Substitutions in a nanobody designed against phosphinothricin acetyltransferase

The target is phosphinothricin acetyltransferase from Lactobacillaceae.

Target sequence: MLSFRPALRTDFERITTIYNQAIQHGNITADLVPETPQQRMVALEEHLDNFHYPLLVLVDDHEVIGYGYLSTYNIRPGYQQTAEVSYYLDMAYRGQGLGTKILRRLLAIAQDQGFDNLVATTFSVNTASNHLLLKHGFTLWGELPNIARNQHGDLLSQQLYGLYLK

Starting nanobody, numbered sequentially rather than by an antibody scheme: QVQLQESGGGLVQAGGSLRLSCAASGSSSSPRNMGWYRQAPGKEREFVAGIYGASLIMYADSVKGRFTISRDNDTVYLQMNSLKPEDTAVYYCAAAPPGQYVKRGGSNYWGQGTQVTVSS

Here is the predicted structure of the unmutated complex.
Amino acid sequence: MLSFRPALRTDFERITTIYNQAIQHGNITADLVPETPQQRMVALEEHLDNFHYPLLVLVDDHEVIGYGYLSTYNIRPGYQQTAEVSYYLDMAYRGQGLGTKILRRLLAIAQDQGFDNLVATTFSVNTASNHLLLKHGFTLWGELPNIARNQHGDLLSQQLYGLYLK
Amino acid sequence: QVQLQESGGGLVQAGGSLRLSCAASGSSSSPRNMGWYRQAPGKEREFVAGIYGASLIMYADSVKGRFTISRDNDTVYLQMNSLKPEDTAVYYCAAAPPGQYVKRGGSNYWGQGTQVTVSS
Repeated sequence: MLSFRPALRTDFERITTIYNQAIQHGNITADLVPETPQQRMVALEEHLDNFHYPLLVLVDDHEVIGYGYLSTYNIRPGYQQTAEVSYYLDMAYRGQGLGTKILRRLLAIAQDQGFDNLVATTFSVNTASNHLLLKHGFTLWGELPNIARNQHGDLLSQQLYGLYLK
Repeated sequence: QVQLQESGGGLVQAGGSLRLSCAASGSSSSPRNMGWYRQAPGKEREFVAGIYGASLIMYADSVKGRFTISRDNDTVYLQMNSLKPEDTAVYYCAAAPPGQYVKRGGSNYWGQGTQVTVSS
């Protein structure tokens, strides 16, 4: 049975396992070294106990299989109508439309919060995430060419996708 | 600026019911997201139930099927049925900052808490 809820601190064993899969993939995140659950918890601590910028987990029969969150795009007050969306899925559960479920839940919360728009940052080579965003009405708003390297030294271009909610 | 006032806590026998209320005041805009957390002695505060906007509802796994959250404007309710001793905790109302222009990085406003004690 699939369900969404805010993350608990005890979820960080699974959240970190999922994030470390993205690190090991090499084309999803700019973090290059696998993390501990404590490190991942510190990175996301502002989202714990936060209804405005929540961190949600997708749970299947008591197992966390994915997560996602809303962030401030920028702390300066003029940007507060814009949020960033981030999401991750355990690779064993790919190909079942579950990334869609995570993204749609975050979109619903962002809409109900009254944000004017969302942004998502990906690498251009992360075609699965890019297709998911385009499918849900995001469009490419910008690209930073060759801004990062993966653990193999390959150059990665960053893409900024945007979605107007109003 | 936003004040949250809980009521409805108390002592109840296992299997019993309680209804918590939380009224939000002190702002011209209603908080869009509201809900409940709880903290048992010696434990960290944990999410119980939340309403996001008009109708999106989420529950902690430990209370699903027994607790029901609902909302009427600036007041959020938690109907707690089939209470167990492990539900004993201080229950805190929480709300997102009202309006689009958020201060404090979006951190929740919190009520003072109301004690719920479930005896065996």

All structures and effects on binding are computed, so they are plausible estimates rather than measurements.

Trial 1 makes the substitution G105→A in the nanobody's CDR3, and the variant comes out far behind the starting design in the prediction. G105 only brushes target N50 and Y53, yet with alanine there the nanobody cannot be placed reliably on the target. Glycine allows backbone angles and close approaches that other residues disfavor, and the loop may depend on one of these.

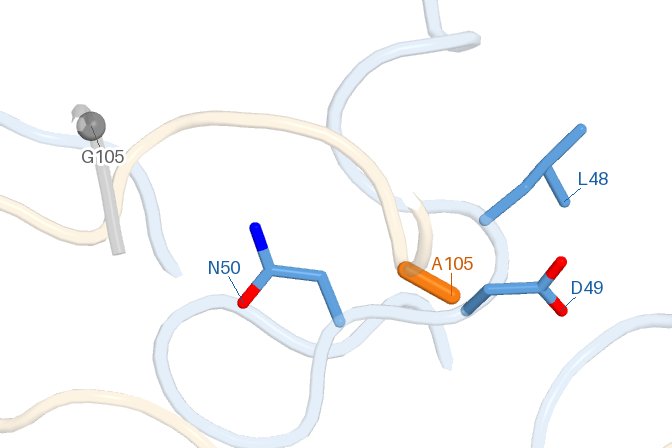
G105→A near target L48, D49 and N50, with the old side chain in gray, the new one in orange and target residues in blue. Only one of the repeated predictions is pictured each time, with dashes for its possible hydrogen bonds; the text follows the consensus of the predictions, so the two can differ.

Trial 2 tests V102→K, also in CDR3, which is predicted to bind much more weakly than the starting design. V102 rests against target H52 while its backbone hydrogen-bonds to target Q80. The lysine variant yields no dependable model of the complex, so its contacts are unknown. A long, charged side chain is probably a poor replacement for a compact, nonpolar one against the histidine ring.

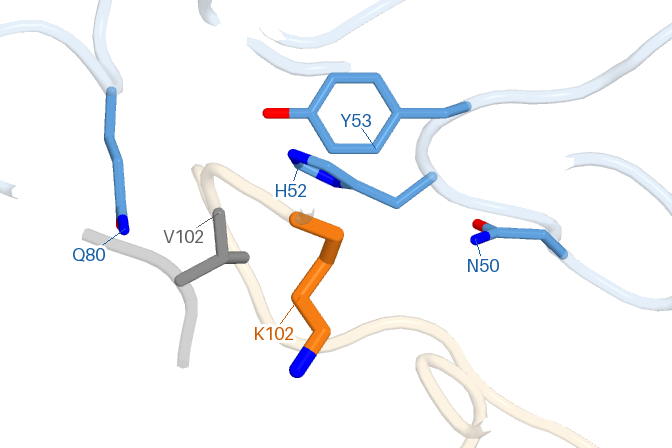
V102→K with target N50, H52, Y53 and Q80.

In trial 3, G53→A in CDR2 falls far behind the starting design in the prediction. The glycine makes only glancing contact with target D112, and the alanine variant has no well-defined binding position. So faint a contact does not explain the result, although the added methyl group could crowd the loop or change its turn. The starting design remains the current lead.

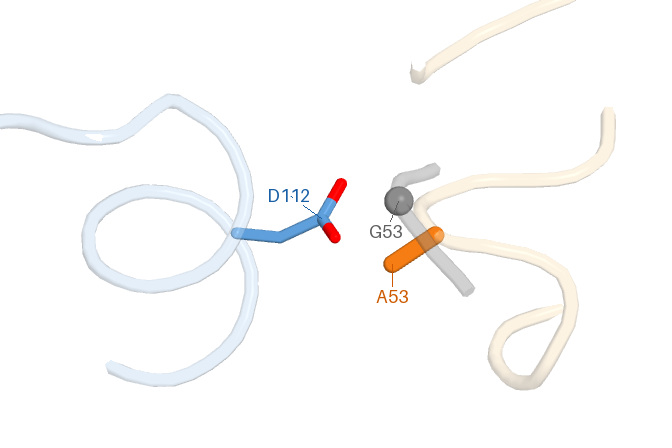
G53→A beside target D112.

Trial 4 introduces N33→V in CDR1, and the variant is predicted to bind more tightly. N33 lies against target F51 and hydrogen-bonds to that residue's backbone and to target Q113. Valine gives up the hydrogen bonds but stays against F51, while nanobody A96 loses its own contact with that residue. A gain despite these losses suggests that a nonpolar neighbor suits the phenyl ring better than an amide, which is costly to remove from water. This variant becomes the current lead.

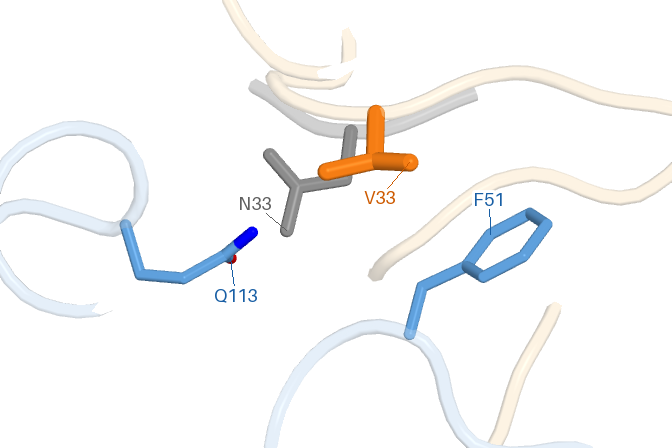
N33→V with target F51 and Q113.

Trial 5, R32→N in CDR1, comes out behind the current lead in the prediction. R32 hydrogen-bonds to the backbone of target D112 and Q113, at the end of a helix, and lies along Q113 and G114. Asparagine keeps those bonds but leans on D112 and Q113, and nanobody A96 regains contact with target F51. These similar contacts leave the decline unexplained, though arginine's positive charge may better suit the exposed carbonyls at a helix end. R32 is retained.

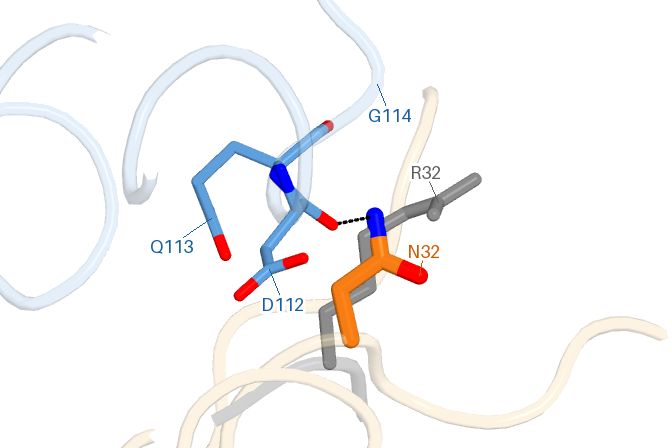
R32→N with target D112, Q113 and G114.

In trial 6, Y52→F in CDR2 gives a design predicted to bind more tightly than the current lead. The tyrosine touches target F51 and I109. Phenylalanine keeps only the F51 contact, and nanobody A96 again meets F51. Removing the hydroxyl may spare a polar group a largely nonpolar setting and let the surrounding side chains settle around the target ring. The substitution joins V33 in the current lead.

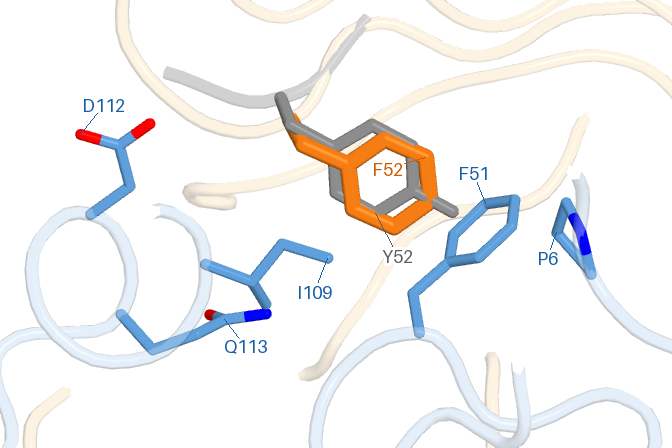
Y52→F among target P6, F51, I109, D112 and Q113.

Trial 7 makes S107→Q in CDR3, and this variant comes out ahead in the prediction. The serine merely grazes target N50, whereas glutamine hydrogen-bonds to the backbone of target E46. The longer side chain apparently brings its amide within reach of a partner too distant for serine. The current lead now carries N33→V + Y52→F + S107→Q.

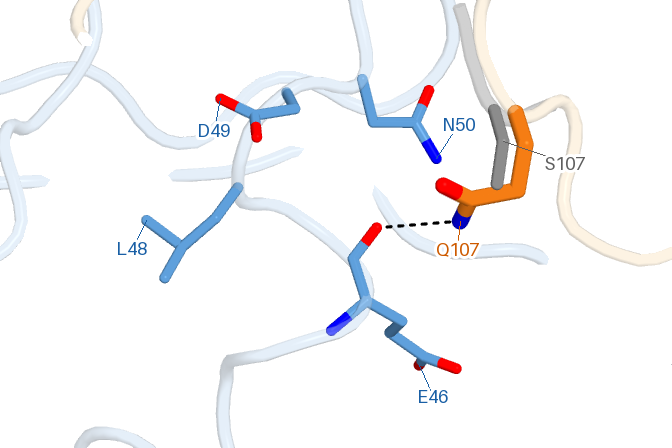
S107→Q with target E46, L48, D49 and N50.

Trial 8 tests G105→Y, and predicted binding is far weaker than for the current lead. In that design, the backbone of G105 hydrogen-bonds to target N50. Tyrosine makes no lasting contact with the target, and the bond from nanobody Q107 to target E46 also disappears. Since both small alanine and bulky tyrosine fare badly here, the likely requirement is a loop shape or close fit that depends on having no side chain.

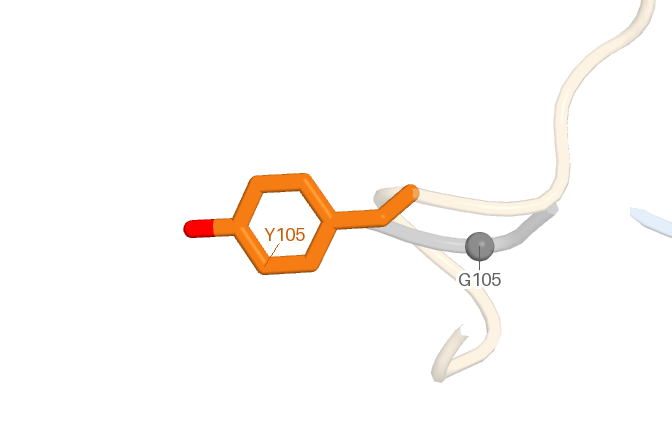
G105→Y, with no target residue near enough to be drawn.

With A95→Y in CDR3, trial 9 lands far behind the current lead in the prediction. A95 has only marginal contact with target F51, and the tyrosine variant cannot be positioned with any certainty. The flanking nanobody residues A94 and A96 both lie against F51, so a large ring between them may distort the segment that supports this part of the interface.

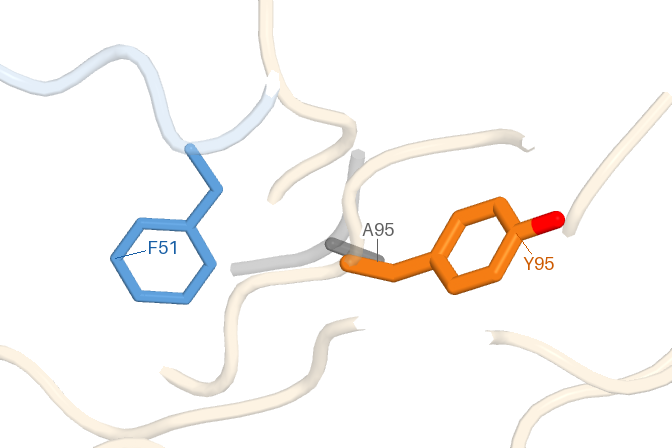
A95→Y near target F51.

Trial 10 changes the adjacent residue, A94→I, and the variant is predicted to bind much more weakly. The methyl group of A94 sits directly against target F51, while isoleucine leaves the arrangement of the complex unresolved. Isoleucine is chemically compatible with a phenyl ring, so size is the more likely problem. It may take up space that F51 itself needs.

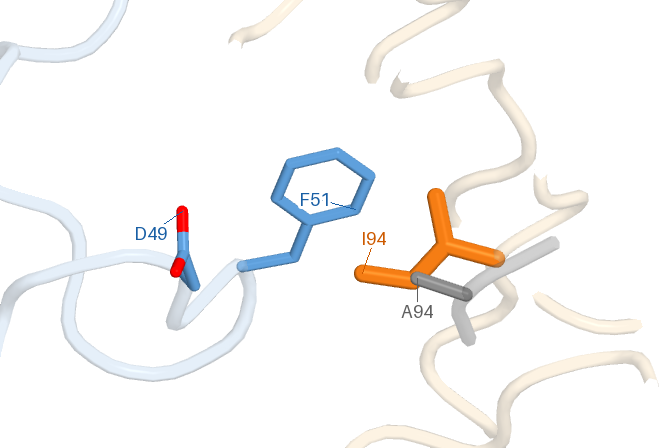
A94→I with target D49 and F51.

In trial 11, L56→E in CDR2 comes out behind in the prediction. Leucine lies along target R105, and glutamate keeps that contact while adding a salt bridge to it. The new charge pair may not repay the cost of partly removing water from the carboxylate. Leucine may also be the better partner for the nonpolar stretch of the arginine side chain. The current lead keeps L56.

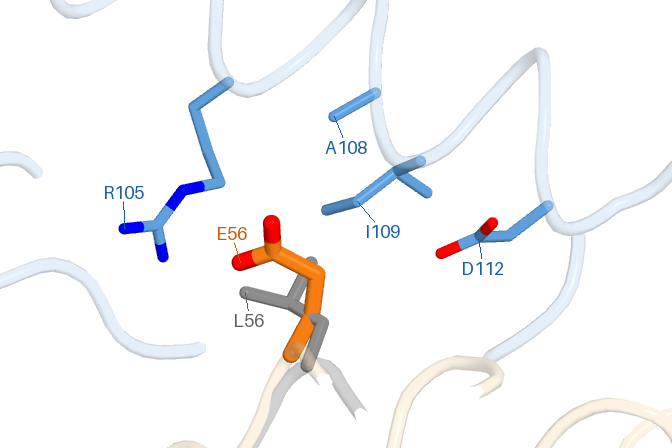
L56→E with target R105, A108, I109 and D112.

Trial 12 introduces G35→M in CDR1, and predicted binding drops sharply. G35 is just within reach of target F51, and no trustworthy placement emerges for the methionine variant. The position lies between nanobody V33 and Y37, which both contact F51. The absence of a side chain here probably leaves a hollow for the target ring that methionine would fill.

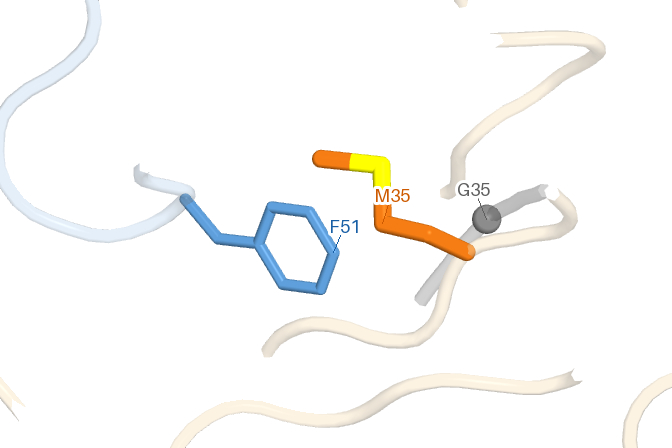
G35→M beside target F51.

Trial 13, N108→M in CDR3, trails the current lead by a wide margin in the prediction. N108 hydrogen-bonds to the backbone of target D49 and F51 and fits against N50 and F51. With methionine, the way the two proteins meet becomes uncertain. Its side chain cannot reproduce the amide's hydrogen bonds, which plausibly hold this target loop in place against the nanobody.

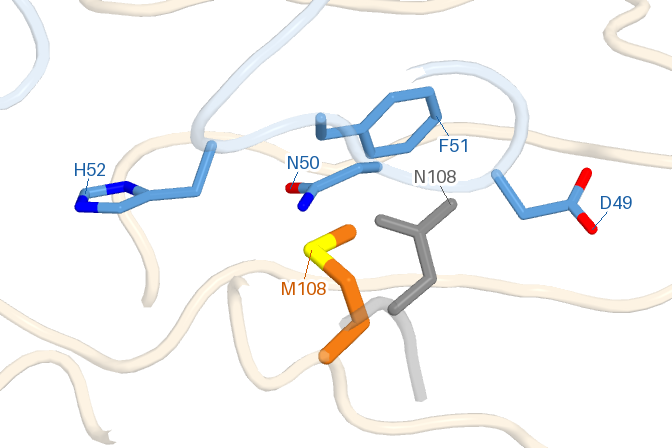
N108→M with target D49, N50, F51 and H52.

Trial 14 applies F52→Y, restoring the starting residue, and the variant is predicted to bind more weakly than the current lead. Both rings rest on target F51, so the contacts alone do not separate them. The result agrees with trial 6 and supports the inference that the hydroxyl is unfavorable here, now with nanobody Q107 present as well. F52 stays.

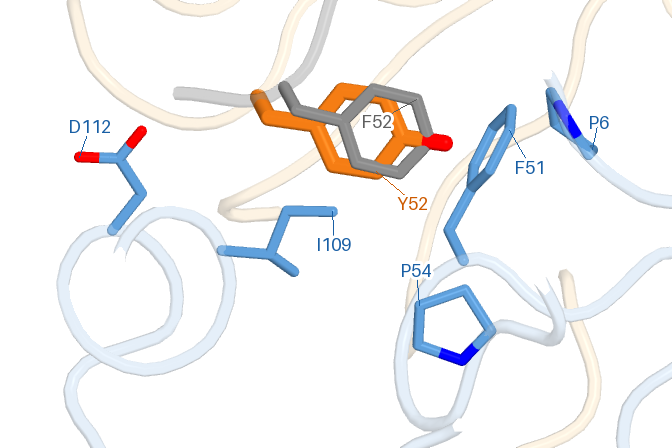
F52→Y among target P6, F51, P54, I109 and D112.

In trial 15, Y59→W in CDR2 comes out about level with the current lead in the prediction. Tyrosine and tryptophan each only skim target R5. The position appears peripheral enough to accept a larger aromatic ring without benefiting from it, and the substitution is not carried forward.

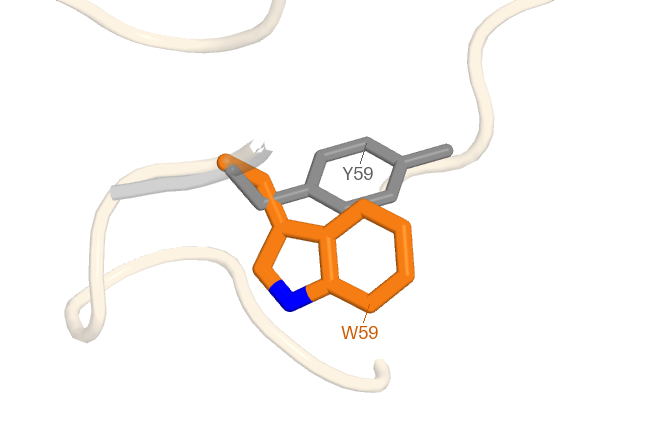
Y59→W, with no target residue close enough to be shown.

The best design overall is the one reached in trial 7, N33→V + Y52→F + S107→Q. It is predicted to bind far more tightly than the starting nanobody, and its interface is modelled with confidence.

Final sequence: QVQLQESGGGLVQAGGSLRLSCAASGSSSSPRVMGWYRQAPGKEREFVAGIFGASLIMYADSVKGRFTISRDNDTVYLQMNSLKPEDTAVYYCAAAPPGQYVKRGGQNYWGQGTQVTVSS

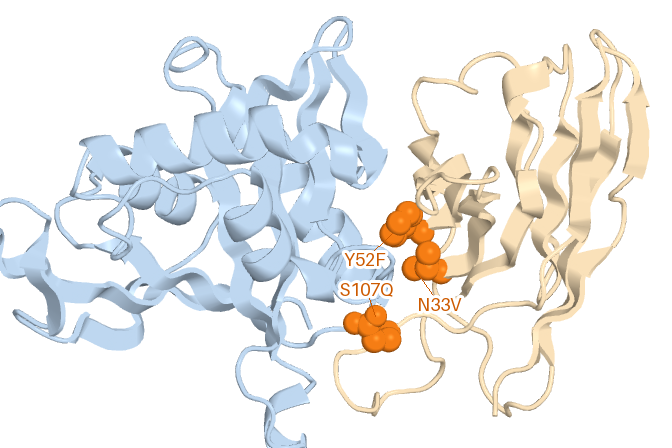
The final complex, with the target in pale blue, the nanobody in pale orange and the side chains that differ from the start as orange spheres.

Taken together, the predictions favor a binder that surrounds target F51 with a fitted, largely nonpolar pocket. Nanobody V33, Y37, F47, F52, A94 and A96 line this pocket, with valine preferred to asparagine at 33 and phenylalanine to tyrosine at 52. Around it, they favor polar side chains that reach the target backbone: N108 for target D49 and F51, Q107 for target E46, and R32 for target Q113. Nonpolar residues do better than the charged alternatives tried at 102, against target H52, and at 56, against target R105.

The modelled interface also includes nanobody M58 against target F4, R5, P6 and L56, and salt bridges from nanobody E44, R45 and D61 to target R9, D49 and R5, respectively, although no trial tests these positions. The predictions argue most strongly against enlarging nanobody G35, G53, A94, A95 or G105, even where they make little contact, and against lysine at 102 or methionine at 108. Preserving room for target F51 and the shape of the binding loops appears to matter more than adding bulk or another charge pair.